The surface covered by the binder, on an HPr-rel-A system PqqD family protein from Bacteroidota, was made up of short strands, their connecting loops and an adjoining group of helices. The strands offered backbone hydrogen-bonding groups and exposed phenylalanines, the loops were largely polar, and the helices mixed aromatic and aliphatic side chains with acidic ones.

Target sequence: MKITEDIKISDNGFVFNSRTGDSFNLNPFALELMKNIEAEKSFDQIKTEVMEKYDIDDLSFEKDFYEFCALLKHHQIVLQDNPLDFK

Starting sequence of the 93-residue minibinder: SNNGKISLQEVDDEESIKAALSSLSTKAQVEMYRELLKAAKRKYKKTEKKLKKDPGSKSLQKLLKKHAEAIKIYKKLLKEAEAKLAKEEAAAN

Predicted complex (target, then binder):
Amino acid sequence: MKITEDIKISDNGFVFNSRTGDSFNLNPFALELMKNIEAEKSFDQIKTEVMEKYDIDDLSFEKDFYEFCALLKHHQIVLQDNPLDFK
Amino acid sequence: SNNGKISLQEVDDEESIKAALSSLSTKAQVEMYRELLKAAKRKYKKTEKKLKKDPGSKSLQKLLKKHAEAIKIYKKLLKEAEAKLAKEEAAAN
């Protein structure tokens, strides 16, 4: 899953999609996840890091992250069909 | 130390945009406002084309007004940021 070159991400969580003209705010957790996606980390890497850092349920995170990636795709922030590597 | 919620919220009003960009450097704010203005102008032109084909459309008329207002807002914010940048760059004069 890859963030397009049209996306500008600020360290404060502001995101601008220059292709669609849409602007977004990410909370700190979403910004961290977005930075990991921008760094092209696999889902397994991201999940491992999140499980070590935060006290959240594995299945709840998997569901929430999948929904987040679907939102990113909907807003054309990412263009890959399969945003997660569950394999 | 976090509630674990993943939040992505669309923002499009003047105060929210200004607050969202406020922690960026002035140079980054100028760049961002230029991009926001460019996108608003594209949306305005696209809506204007559609309205030519359907001039009585109340929804397209409202949308055109919305994009015109966005252009005004981003021009204002860009001008303010450019003035601030010029002042910062002239600080050593």

In the starting complex, the binder's N-terminal loop lay against the target's helices, binder residues 7 to 11 paired with the backbone of target S23 to N27, and the binder's first two helices covered target F14 and F16. All structures were computed, and every outcome reflects a prediction about the interface, not a measured affinity. Each design was made from, and compared with, the best sequence up to that point, called the template.

The first design combined S7F and L36E, and its predicted binding was much weaker. In the template, the loop residue S7 hydrogen-bonded to target N27, while L36 in the second helix rested on target F16. The variant could not be placed reliably on the target. A carboxylate facing a phenyl ring was a plausible cost, as was a bulky group beside the paired backbone, but the two could not be separated.

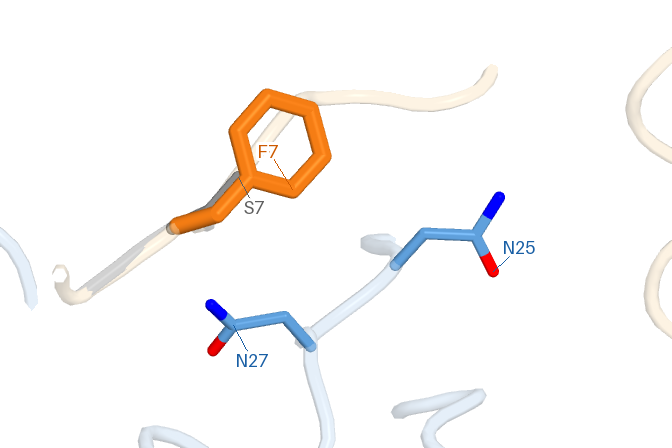
S7F is shown near target N25 and N27, with the old side chain gray, the new one orange and the target's residues blue. The close-ups each come from a single predicted structure, whose polar contacts are dashed; the text goes by what most predictions agree on, which may be fewer bonds.

Shortening two side chains, through E10D and I17V, lowered the predicted affinity. In the binder's strand, D10 still touched target F24 and no longer lay close to the like charge of target D22. In the first helix, however, V17 lacked the steady contact that isoleucine had made with target F14, and binder L8 parted from target F68. These losses may have outweighed any electrostatic relief.

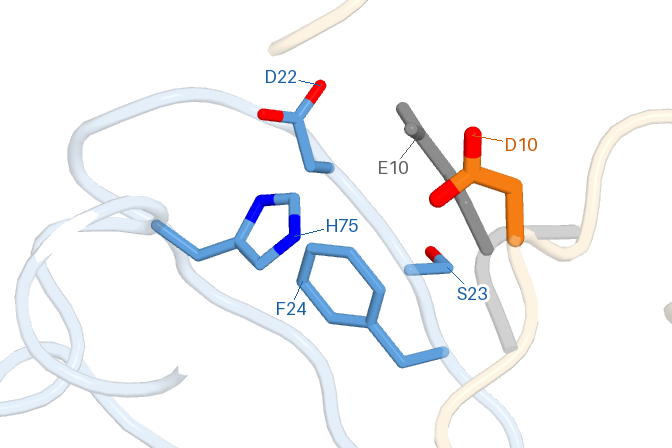
E10D is shown with target D22, S23, F24 and H75.

I17W with L24R was disfavored by the calculation. Binder I17 had lain against target F14, and L24, in the loop after the first helix, against target S10. No dependable model of the new complex emerged, so crowding by the indole or poor accommodation of the charge remained conjecture.

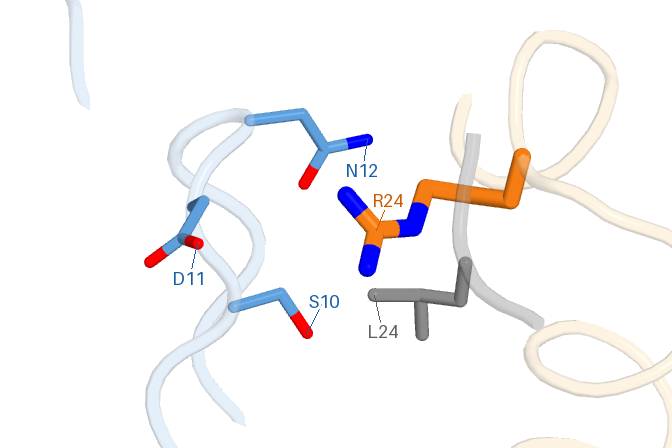
L24R is shown beside target S10, D11 and N12.

The pair K5L and A20T was predicted to be beneficial, and this design became the template. Binder L5 kept the backbone hydrogen bond to target N27 and added a nonpolar contact with target F29. Binder T20, in the first helix, met target N12 and F14 just as alanine had, while binder K43 gained a hydrogen bond to the backbone of target G21. Leucine against an aromatic ring was a reasonable source of the gain, although neither substitution was tested alone.

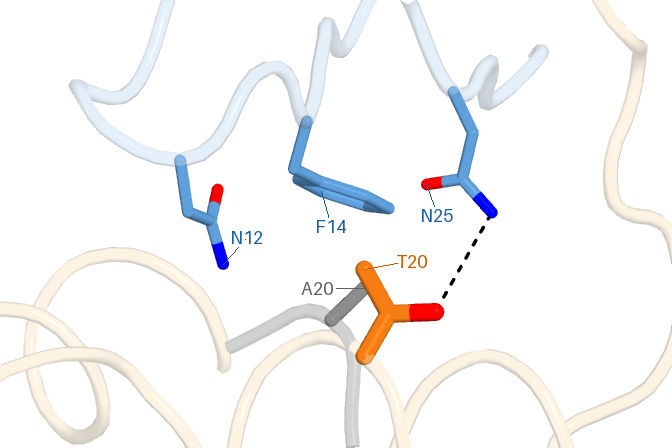
A20T is shown with target N12, F14 and N25.

When I17W was combined with L24Y, the modelled interface deteriorated sharply. The template's I17 touched target F14 and S23, and its L24 touched target S10 and N12. The variant's position on the target was uncertain. Both designs containing W17 had now fared poorly, suggesting limited room there, though each also replaced L24.

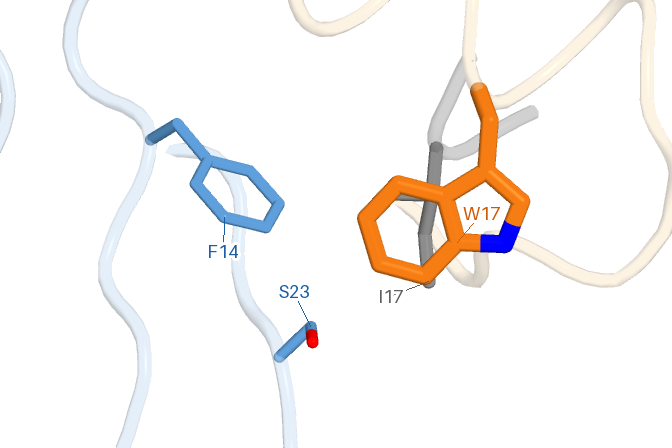
I17W is shown near target F14 and S23, with the variant superimposed on the template's pose.

Predicted binding was weaker with S7M and E35Q. Binder Q35, in the second helix, retained the contact with target F16. Binder M7 kept its backbone pairing with target N27 but reached over to target F29, A30, D64, E67 and F68, while binder I6 lost target F29 and A30 and binder L5 lost its hydrogen bond. The methionine appeared to compete with its neighbor for the same hydrophobic patch.

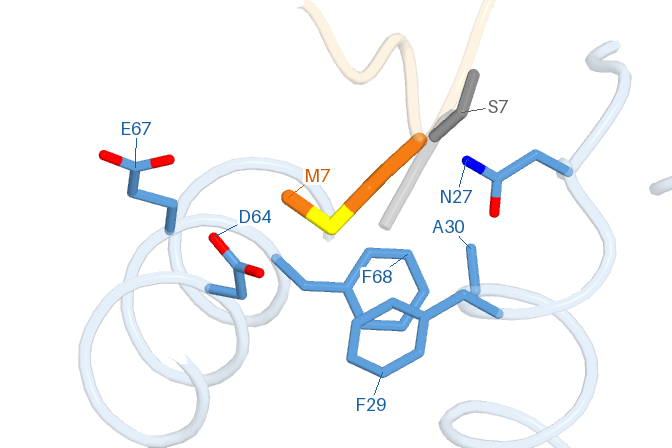
S7M is shown among target N27, F29, A30, D64, E67 and F68.

Q9H and R42Y together were predicted to be strongly deleterious. Binder H9 preserved the strand pairing with target N25 and also leaned on that residue. In the second helix, R42 had donated a hydrogen bond to the backbone of target S18, whereas Y42 found no lasting partner. Binder I17 also lost target F14. The missing contacts may have contributed, but did not clearly account for so large an effect.

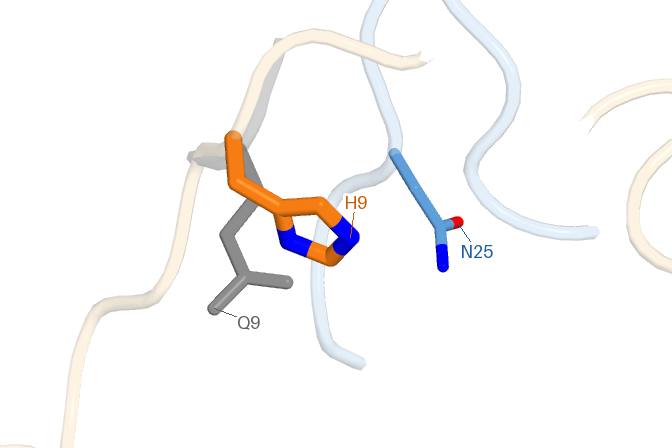
Q9H is shown opposite target N25.

A design carrying V11A and A39H had a far lower predicted affinity. Binder V11, just beyond the strand, had covered target S23, F24 and N25, and A39 in the second helix had sat against target F16. With no trustworthy structure for the variant, it could only be inferred that alanine removed useful packing or that histidine crowded a close approach.

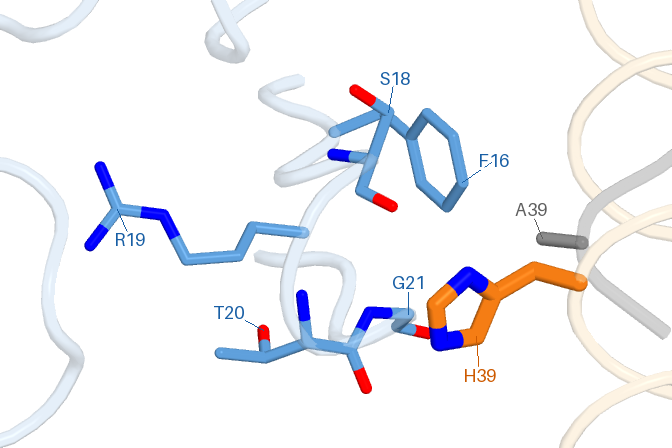
A39H is shown with target F16, S18, R19, T20 and G21.

The triple substitution S1M, L8K and E10F was heavily disfavored by the calculation. Binder S1 had only grazed target L71, and E10 had rested on target F24, but L8 had been lodged among target F24, L26 and F68. Placing a charge in that nonpolar setting seemed the likeliest penalty, although no reliable complex was obtained to support this.

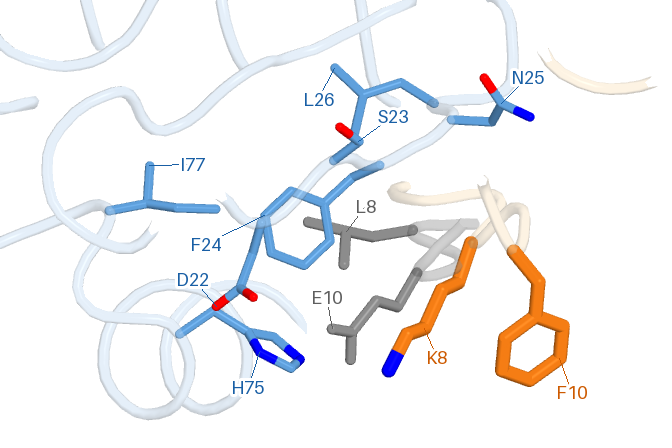
L8K and E10F are overlaid on the template's pose, near target D22, F24, L26, H75 and I77.

With L5H and I6H, predicted binding weakened. Binder L5 had touched target F29, and I6 had occupied the patch formed by target F29, A30, L33, D64 and F68. Both histidines merely brushed target N27, and binder L8 shifted from target F68 toward L71, H75 and I77. The polar imidazoles were apparently poor partners for this mostly hydrophobic site.

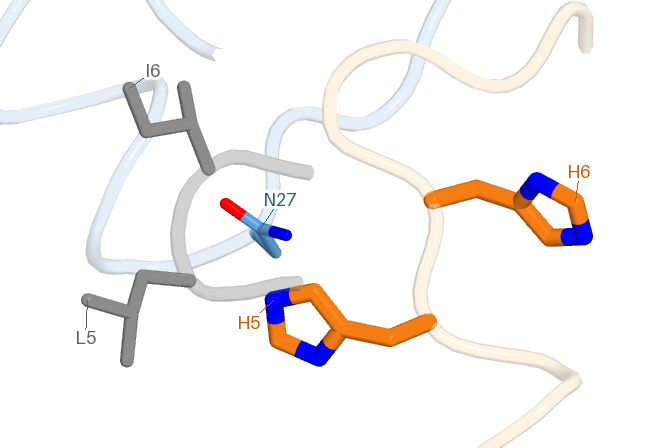
L5H and I6H are shown near target N27, with the template superimposed on the variant's pose.

N3T, I6T and L21F brought a large fall in predicted affinity. Binder N3 had made only glancing contact with target E67, whereas I6 had sat among the target's helices and L21, in the first helix, on target F14. The calculation gave no clear binding arrangement. A smaller, more polar residue at position 6 could explain the result, but so could the added bulk at 21.

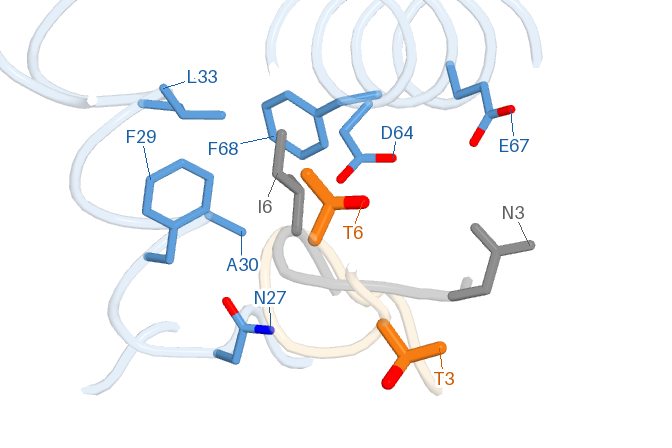
I6T and N3T are shown with target F29, A30, L33, D64, E67 and F68.

The modelled interface improved with I6M and L36M, and both were carried forward. Binder M6 gave up target A30 but reached F61 and F65 while keeping the rest of the helical patch. Binder M36 spanned target F14 and F16, where leucine had met only F16. Nearby contacts rearranged: binder L8 exchanged target F68 for I77, and binder I17 and E35 drew away from target F14 and F16, respectively. Flexible, polarizable methionine often suits aromatic clusters, and either substitution may have profited from this.

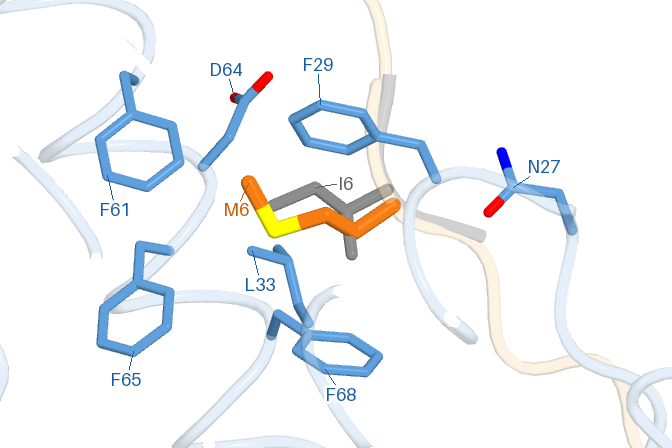
I6M is shown among target F29, L33, F61, D64, F65 and F68.

On this template, L5R, S7N and Q9Y were predicted to be deleterious. Binder R5 formed a salt bridge with target D64 in place of a backbone hydrogen bond, N7 kept the serine's interactions with target N27, and Y9 added a hydrogen bond to target N25. The contacts did not explain the outcome, and they showed that new polar interactions need not bring a predicted gain.

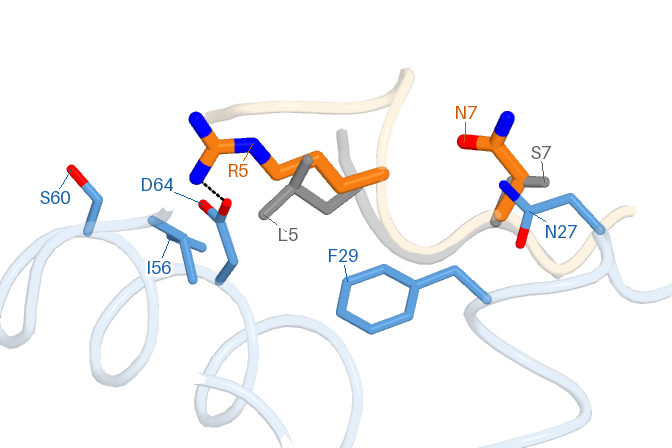
L5R and S7N are shown with target N27, F29, I56, S60 and D64.

The double substitution L5A and S7A gave a lower predicted affinity. Binder A5 no longer reached target F29 or I56 and lost the backbone hydrogen bond to target D64. Binder A7 stayed paired with target N27 but lacked the serine's additional hydrogen bond to it. Either loss could have loosened the loop.

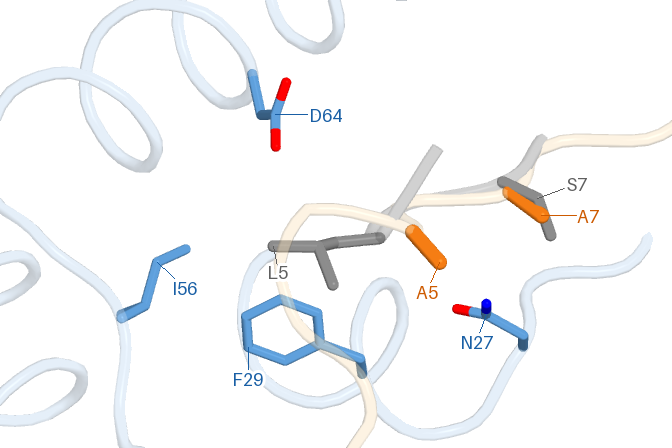
S7A and L5A are shown near target N27, F29, I56 and D64.

E35W, M36I and K43Y, all in the second helix, strengthened predicted binding and entered the template. Binder W35 lay against target K8, which glutamate had scarcely reached, and I36 kept target F16 while binder I17 returned to target F14. Binder Y43 traded the lysine's hydrogen bond to the backbone of target R19 for one to target D6, and also touched target S18 and R19. Aromatic rings can cover the aliphatic parts of lysine and arginine, which may have helped, but the gain belonged to the three substitutions jointly.

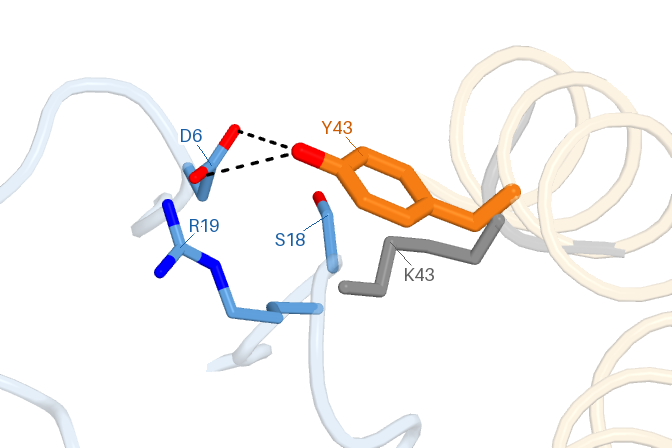
K43Y is shown with target D6, S18 and R19, with the earlier binder overlaid on the variant's pose.

Predicted binding was far weaker after V11N and K66Q. Binder N11 kept its backbone pairing with target S23 and added a hydrogen bond there, but lost target F14. In the third helix, Q66 replaced the lysine's salt bridge to target D22 with a hydrogen bond to the backbone of target T20, and binder A70 left target F16. The new hydrogen bonds apparently could not make up for the lost packing or charge pairing.

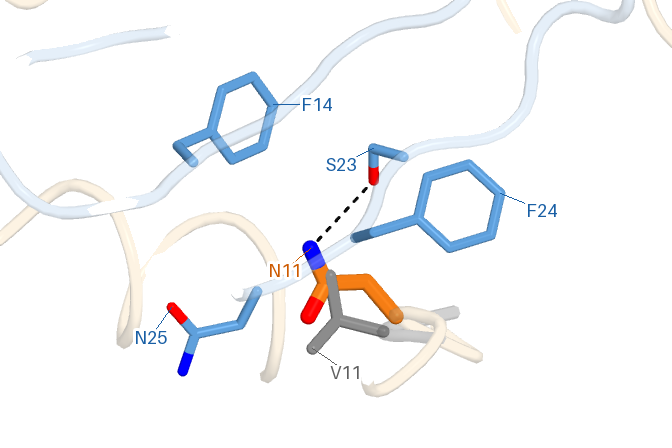
V11N is shown with target F14, S23, F24 and N25.

The combination of L5G, E10G and K66V was predicted to be roughly neutral, and the template was retained. Binder G5 lost target F29 and D64, G10 kept only a faint contact with target S23 and F24, and V66 touched target G21 without a salt bridge. Removing both an attraction and a repulsion at target D22 may have balanced out. The result suggested that neither L5 nor K66 was indispensable, and pointed toward V11N as the larger liability in the preceding design.

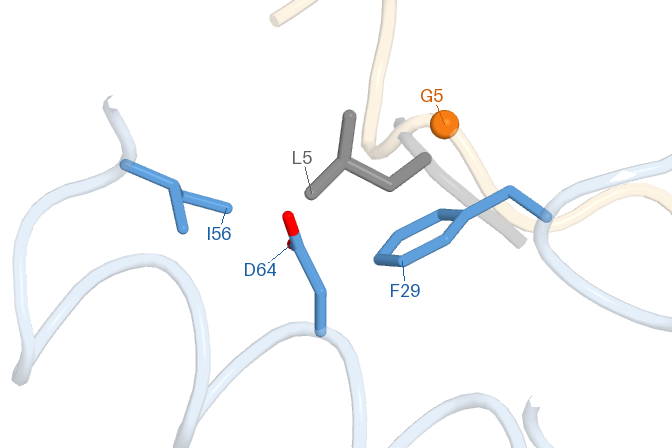
L5G is shown near target F29, I56 and D64.

V11F with T20F left the predicted affinity essentially unchanged, and neither was adopted. Binder F11 kept all the valine's contacts and added target N25, while F20 extended the threonine's packing to target N12 and G13. There seemed to be room for both rings, but the extra coverage brought no computed advantage.

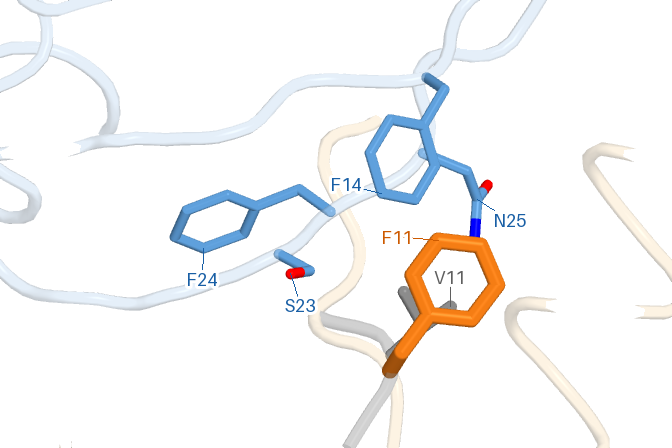
V11F is shown beside target F14, S23, F24 and N25.

The best design overall therefore carried K5L, I6M, A20T, E35W, L36I and K43Y relative to the starting sequence, and its predicted binding was far stronger than at the start.

Its sequence was: SNNGLMSLQEVDDEESIKATLSSLSTKAQVEMYRWILKAAKRYYKKTEKKLKKDPGSKSLQKLLKKHAEAIKIYKKLLKEAEAKLAKEEAAAN

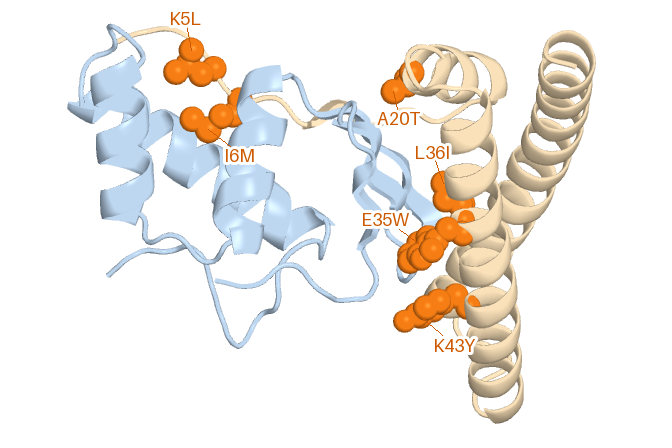
The whole complex is shown with the target pale blue, the binder pale orange and the side chains that differ from the start as orange spheres.

The predictions favored a binder that paired its backbone with target S23, N25 and N27 and surrounded that pairing with nonpolar side chains. These were methionine at binder position 6 among the phenylalanines of the target's helices, leucine at 8 against target F24 and L26, and valine or phenylalanine at 11. Target F14 and F16 were best covered by medium-sized hydrophobic residues at binder positions 17, 21 and 36. At the polar margin, the preferred design set binder W35 against target K8 and Y43 against target D6, and it kept serine at 7, where every replacement belonged to a disfavored design. Binder positions 5, 10, 20 and 66 appeared more tolerant.

Because substitutions were always made in groups, these preferences were inferences. The calculations generally disfavored designs with polar or charged residues at binder positions 6, 8, 11 or 36, added bulk at 7, 17, 21, 24 or 39, or aromatic rings at 9, and extra hydrogen bonds or wider coverage did not by themselves raise the predicted affinity.